Recognition of a bacterial N-acetyltransferase domain by a helical minibinder

An arginine projects from a loop of the target, a bacterial N-acetyltransferase domain-containing protein, into a cluster of acidic side chains on an 86-residue minibinder. All structures and binding outcomes here are computed predictions, not measurements.

The target sequence is: MISLRSVAESDLRDVLRLNEASVPAVNSVDLQQMQWFAANAAHFRVAENNGRFAGFLVGMRPGTMYASPNYRWFCERYQDFGYIDRVAVAADAQRLGVATALYRDFDASLPRGVEVLTCEVNIEPPNESSMRFHEAFGFRTVGTQSLEHGRKEVALMAKERNR

The starting binder is: MEKLTPKEIIKKALEAANVDKFKNEDDKKELVEKVKELVEELEKTDSPEKVEDILLEIVEFVIDIGGNVDELEDLIAKYRKYYLNQ

Modelled complex:
Amino acid sequence: MISLRSVAESDLRDVLRLNEASVPAVNSVDLQQMQWFAANAAHFRVAENNGRFAGFLVGMRPGTMYASPNYRWFCERYQDFGYIDRVAVAADAQRLGVATALYRDFDASLPRGVEVLTCEVNIEPPNESSMRFHEAFGFRTVGTQSLEHGRKEVALMAKERNR
Amino acid sequence: MEKLTPKEIIKKALEAANVDKFKNEDDKKELVEKVKELVEELEKTDSPEKVEDILLEIVEFVIDIGGNVDELEDLIAKYRKYYLNQ
Repeated sequence: MISLRSVAESDLRDVLRLNEASVPAVNSVDLQQMQWFAANAAHFRVAENNGRFAGFLVGMRPGTMYASPNYRWFCERYQDFGYIDRVAVAADAQRLGVATALYRDFDASLPRGVEVLTCEVNIEPPNESSMRFHEAFGFRTVGTQSLEHGRKEVALMAKERNR
Repeated sequence: MEKLTPKEIIKKALEAANVDKFKNEDDKKELVEKVKELVEELEKTDSPEKVEDILLEIVEFVIDIGGNVDELEDLIAKYRKYYLNQ
């Protein structure tokens, strides 16, 4: 049974371990960055499968000092949004609907007046599984961004929310 | 003129996933059993959003085994338009 709860400090080492196992689909961070997310992100939730850590999602709203170029790209173009900064599902929790549950939980946390969900998915290096999931979930590409002097490229994606 | 039931929609999703063509028979059995359980729980609730979540869980499964989700994406897009007004 999948259950969701707010992140606690005691979770951050498991979260970091999963984040680092998920590179390059998400960028590498350290524990200090995870602590910053726990203190400052609008939404930081963990998933459990029968009490065992199964995944996490970090979600942001506009108006923070978060320096990600992808987050800033959306801040420059949308007045309000829910930004999915990262999501990861444990290898032993695949096929259980954890990603869908995490995304639904974030969507449910947003005020009705917030009209879009946003994220980015790697084009280079390719992440076809993530791209297909996001397309199936209802995201569409609204831009692209070249990063790290052309070594990384992302699709910037948005989904209109049900109002 | 009759709407498809949640069971009929999910049966169409399994067809769109090409379950009968899975190379690994254990993957086929696992998905079919999972969907049976989800449908049994669905019969206890009348939620179009729950049907969408089941469809997305099928997508996650098919992606994980390296399968093709094109027909599933088409089905989900139609489901949203017809049953969720999206």

That arginine, target R95, forms salt bridges with binder D27, E30 and D64 and lies against binder F61. The binder's third and fourth helices cover the rest of the site, around target G97 to R104 and S129 to F137. Every mutation is in the binder, and each mutant is made from and compared with the running best, initially the starting design.

I65L alters a third-helix isoleucine that only grazes target R95. With this mutation, predicted association deteriorates sharply. Leucine rests against R95, while binder K34 loses its hydrogen bond to the R95 backbone. The differently branched side chain may fit poorly here despite making closer contact.

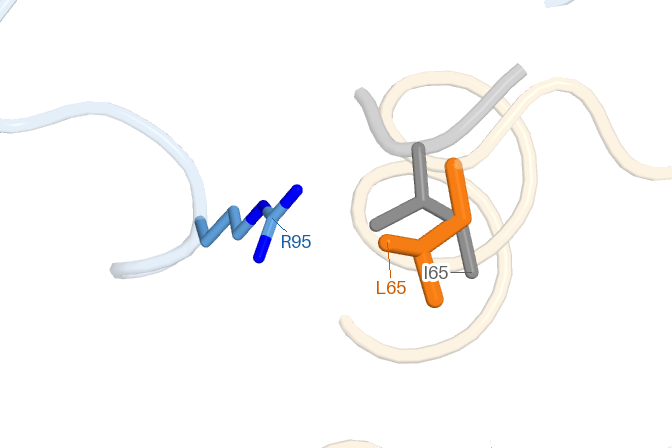
Position 65 in I65L is shown beside target R95, with the old side chain gray, the new one orange and the target blue. Only one of the repeated predictions is pictured each time, with dashes for its possible hydrogen bonds; the text goes by what most predictions agree on, which may be fewer bonds.

D27F/D64E changes two aspartates that pair with target R95. The computed binding outlook is strongly negative. Neither new residue can be placed reliably. Removing one charge and lengthening the reach of another may disrupt the acidic cluster, but the effects cannot be separated.

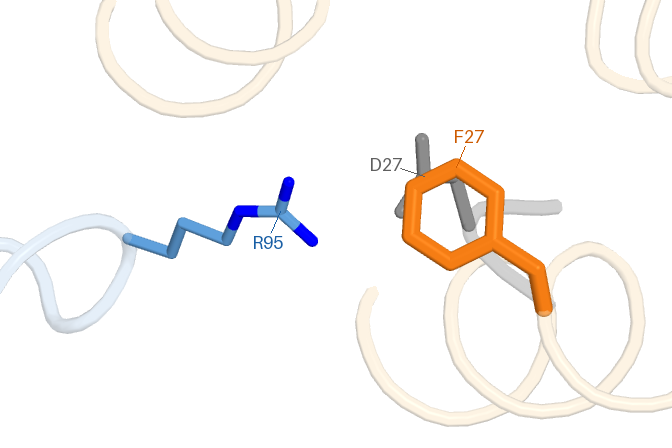
D27F is shown near target R95, with the mutant superimposed on the earlier design's pose.

I63V shortens an isoleucine seated against target S129, R132 and F133. Predicted affinity is severely compromised. Valine retains only S129, and binder E60 loses contact with target G97. The extra carbon of isoleucine seems necessary to span this patch.

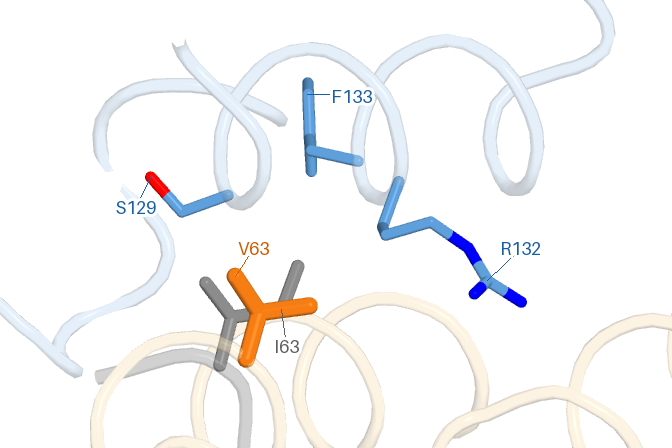
I63V is shown with target S129, R132 and F133.

I76F enlarges a fourth-helix residue that just brushes target A136. Modelled association weakens. The ring adds no real contact, and although binder E57 and E60 gain interactions, K34 and D64 lose polar bonds to target R95 and binder E73 leaves A136. The added bulk may shift how the binder sits.

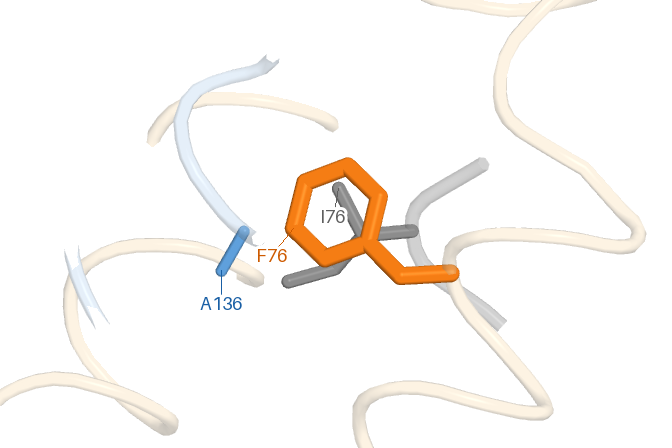
I76F is shown beside target A136.

I65A trims the isoleucine at the margin of target R95. The predicted outlook is positive, and this mutant becomes the running best. Alanine also hardly meets R95, but binder E57 now reaches target T100, and E60 engages target V98 and A99, while binder K34 and L56 give up contacts. A small, helix-favoring residue may let the third helix settle differently.

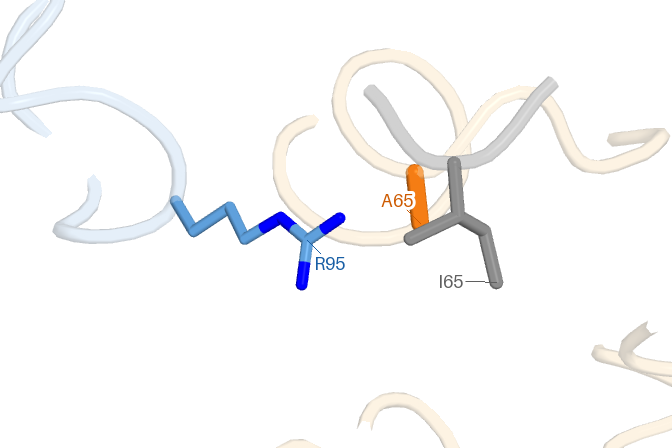
I65A is shown beside target R95.

I63E puts a charge where isoleucine covers target S129, R132 and F133. Expected affinity falls steeply. Glutamate skims S129 and R132, forms no salt bridge and loses F133. Taken with the valine result, this suggests that the patch needs sufficient nonpolar bulk, even with an arginine at hand.

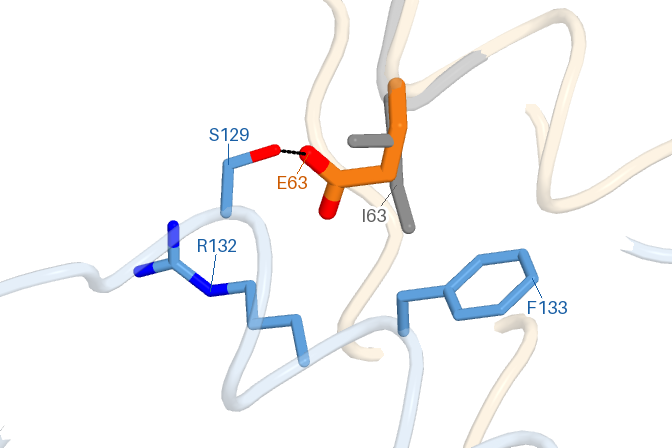
I63E is shown with target S129, R132 and F133.

K34F replaces a second-helix lysine that now has only glancing contact with target R95 and L96. Predicted association improves, and K34F joins I65A in the running best. Phenylalanine lies against L96, while binder D53 gains packing with target R104 and binder L56 regains target A136. Exchanging an underused charge for a hydrophobic contact is the likely benefit.

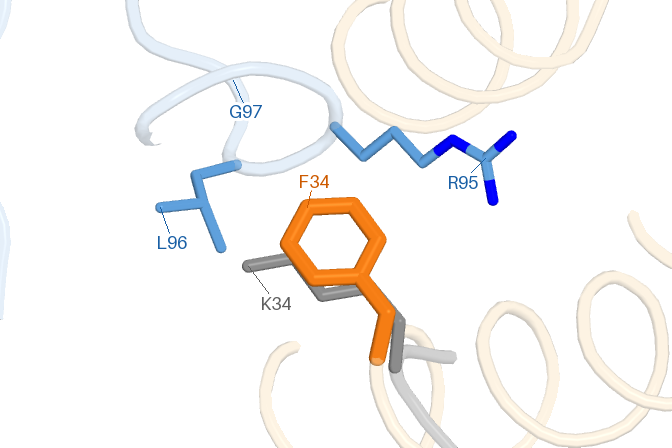
K34F is shown with target R95, L96 and G97.

A65G removes the methyl group that sits at the edge of target R95. The modelled outlook is strongly negative. Contacts are essentially unchanged and do not explain the result. Glycine's flexibility may destabilize the helix, which would explain why it fares so differently from alanine.

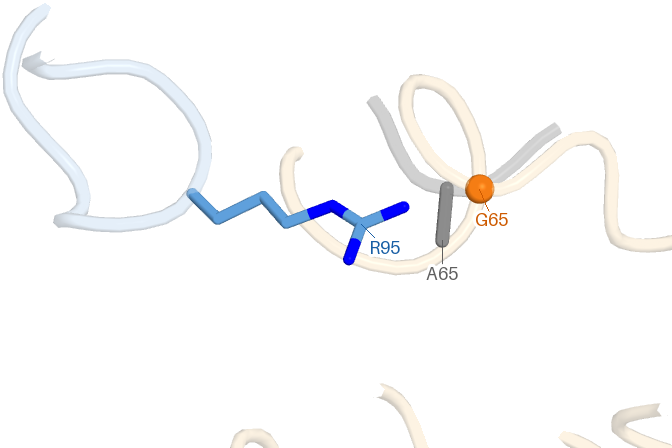
A65G is shown beside target R95.

R80F replaces a fourth-helix arginine that hydrogen-bonds to the backbone of target A136 and F137. Computed affinity is badly compromised. The ring merely brushes A136, and binder Q86 parts from target N162. Arginine probably serves the carbonyl oxygens exposed at the end of this target helix, to which a phenyl ring cannot donate hydrogen bonds.

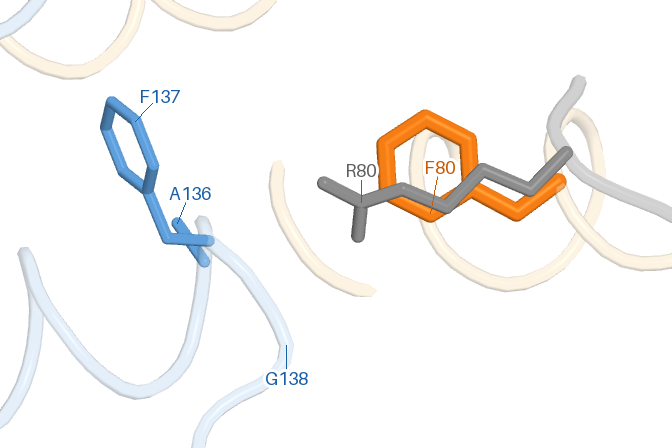
R80F is shown with target A136, F137 and G138.

V39A/E57Q changes a valine with no persistent target contact and a glutamate resting on target G97 and T100. Predicted association holds, and the running best stays as it is. Glutamine keeps the same partners, though binder D53 loses its packing against target R104. Position 57 may depend more on shape than on charge.

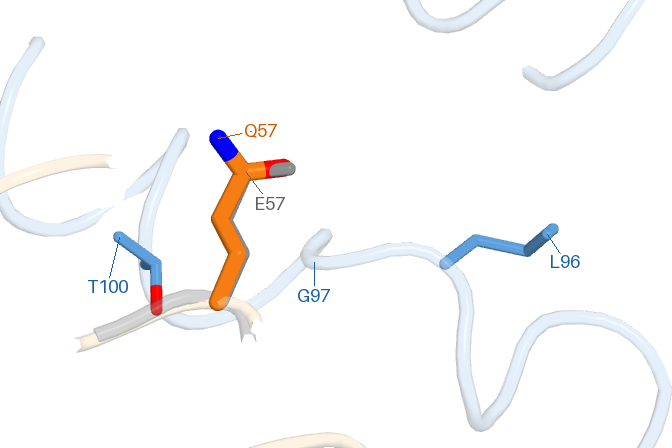
E57Q is shown with target L96, G97 and T100.

T45D/E73I alters a loop threonine outside the interface and a glutamate that pairs with target R132, touches A136 and lies near the like-charged E135. The computed outlook is positive, and both mutations enter the running best. I73 lies against R132 and A136, while D45 makes no lasting contact, and binder R80 is no longer close to target R104. Less charge repulsion and more nonpolar packing plausibly outweigh the lost salt bridge, although neither mutation is tested alone.

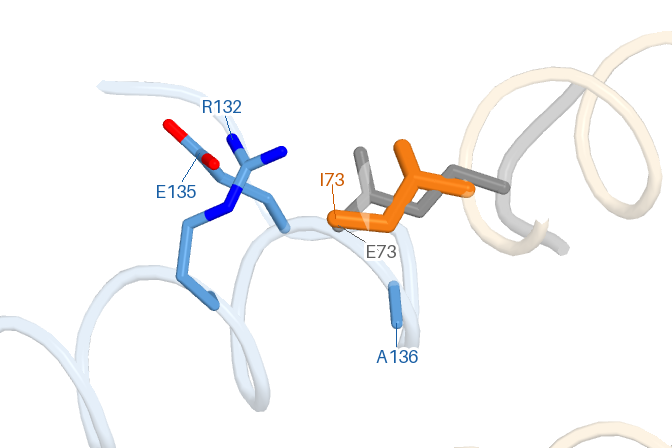
E73I is shown with target R132, E135 and A136.

E57S/R80Y replaces the glutamate over target G97 and T100 and the arginine bonded to the backbone of target A136 and F137. Predicted affinity drops greatly. Serine scarcely reaches its neighbors, tyrosine finds no stable partner, and binder E49 and D53 lose interactions with target R163. The result echoes R80F, but the shorter residue at 57 may also contribute.

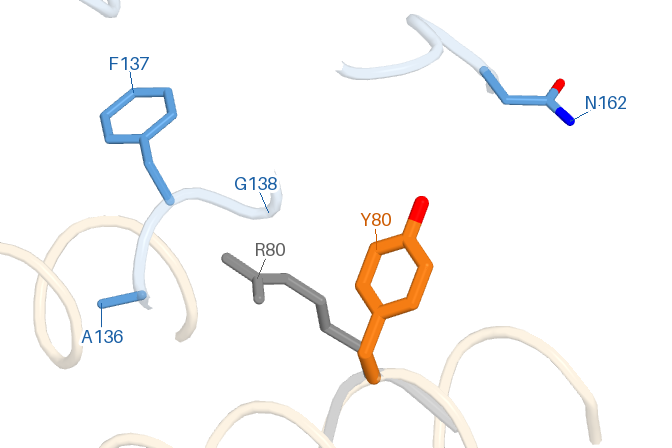
R80Y is shown with target A136, F137, G138 and N162.

K21E/A65I reverses a loop charge that has no regular target partner and restores isoleucine where alanine grazes target R95. Modelled association is about the same, so neither mutation is kept. I65 now presses against R95, and E21 stays out of the interface. The earlier advantage of alanine may depend on the surrounding sequence, or K21E may offset its loss.

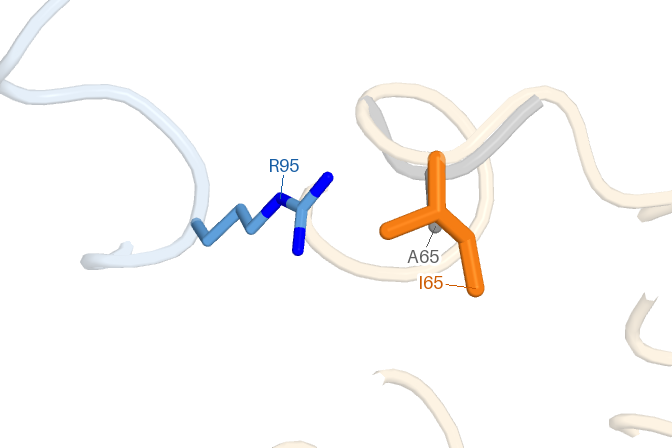
A65I is shown beside target R95.

E60P replaces a glutamate that lies on target G97 and A99 and hydrogen-bonds to the backbone of V98, A99 and T100, as well as the T100 side chain. The predicted outlook is strongly negative. Proline touches only target F133, and binder E49 and E52 lose hold of target R163. The carboxylate probably caps the free amide groups at the start of a target helix. Proline cannot do so and may also distort its own helix.

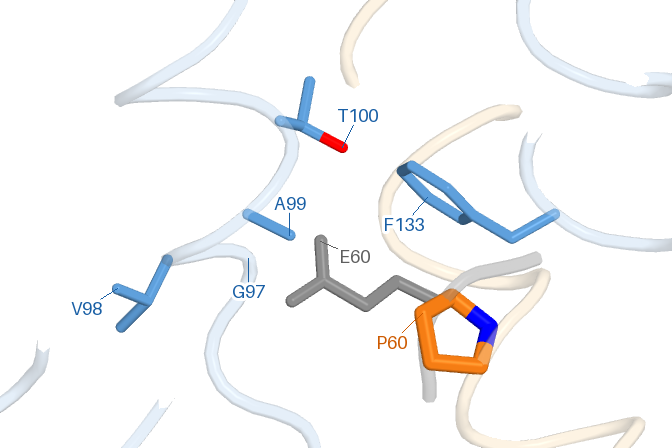
E60P is shown with target G97 to T100 and F133.

F61W/D70Q changes the ring that lies against target R95 and an aspartate paired with target R132. Expected affinity is essentially unaltered, and the mutations are not carried forward. Tryptophan still meets R95, and glutamine hydrogen-bonds to R132 in place of the salt bridge. Each seems to preserve enough of the original interaction, though opposing effects could cancel.

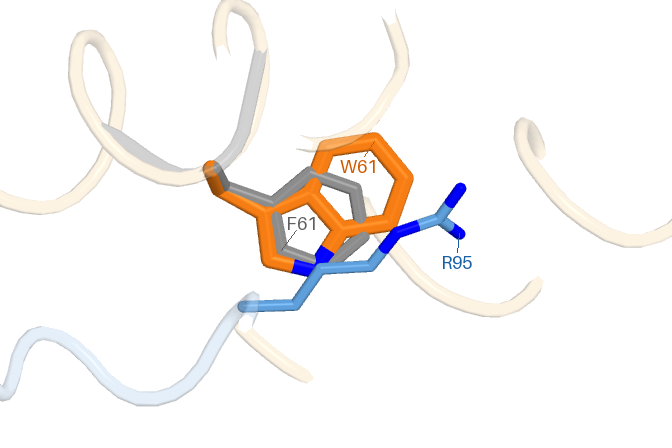
F61W is shown beside target R95.

D64N neutralizes an aspartate that now contacts target Q94 and R95 and hydrogen-bonds to the R95 backbone. The computed outlook is neutral, leaving the running best unchanged. Asparagine rests on Q94 and bonds to its backbone instead. Because D64 no longer forms its original salt bridge, its charge may be dispensable here.

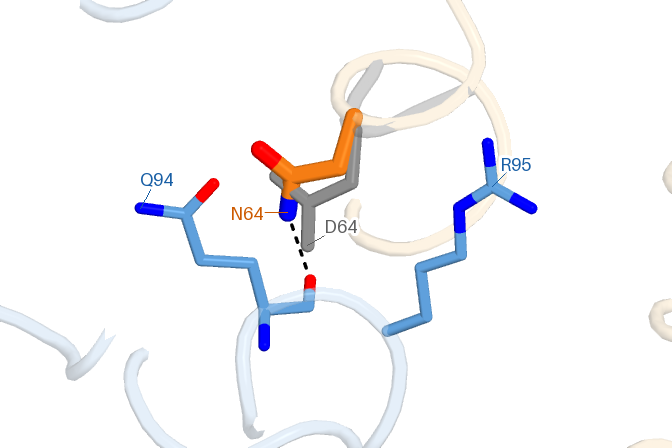
D64N is shown with target Q94 and R95.

E60D shortens the glutamate bonded to target V98, A99 and T100 while keeping its charge. Predicted association deteriorates. Aspartate loses those hydrogen bonds and touches target F133, and binder E49, E52 and D53 lose bonds to target R163, although D64 regains its bridge to target R95. As with proline the cap is gone, which suggests that charge is insufficient without reach.

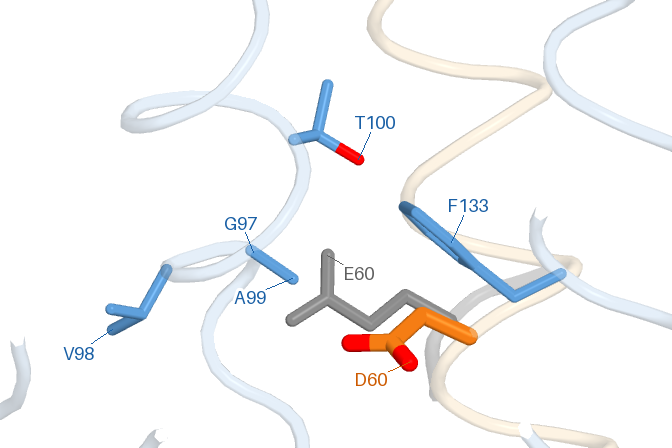
E60D is shown with target G97 to T100 and F133.

The best design overall is K34F/T45D/I65A/E73I, which has a confidently modelled interface and is predicted to bind far better than the start. Its sequence is: MEKLTPKEIIKKALEAANVDKFKNEDDKKELVEFVKELVEELEKDDSPEKVEDILLEIVEFVIDAGGNVDELIDLIAKYRKYYLNQ

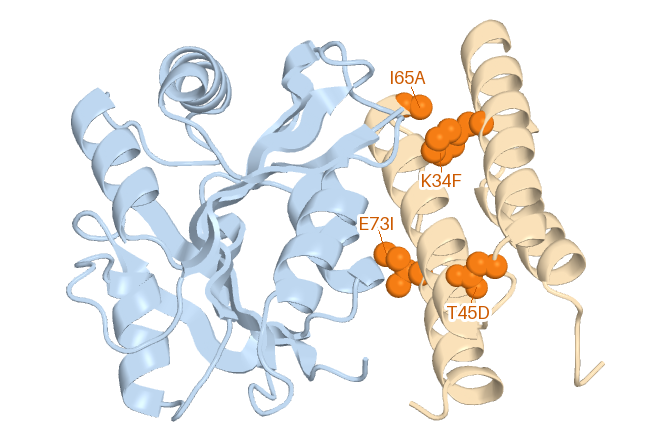
The final complex is shown with the target pale blue, the binder pale orange and the side chains that differ from the start as orange spheres.

The predictions favor a binder anchored at positions 60, 63 and 80. Position 60 calls for glutamate, long enough to reach the backbone of target V98 to T100. Position 63 calls for a nonpolar residue of isoleucine's size against target S129, R132 and F133, and position 80 for arginine to bond with the backbone of target A136 and F137. Around these anchors, the favored design has phenylalanine at 34 against target L96, acidic residues facing target R95, R104 and R163, and isoleucine at 73, though this last is tested only alongside T45D. Neutral amides appear tolerated at 57, 64 and 70.

The predictions argue against shortening the side chain at 60 or 63, proline at 60, glutamate at 63, aromatic rings at 76 or 80, and the combination D27F/D64E beside target R95. At 65 they favor alanine, allow isoleucine in at least one setting, and strongly disfavor leucine and glycine.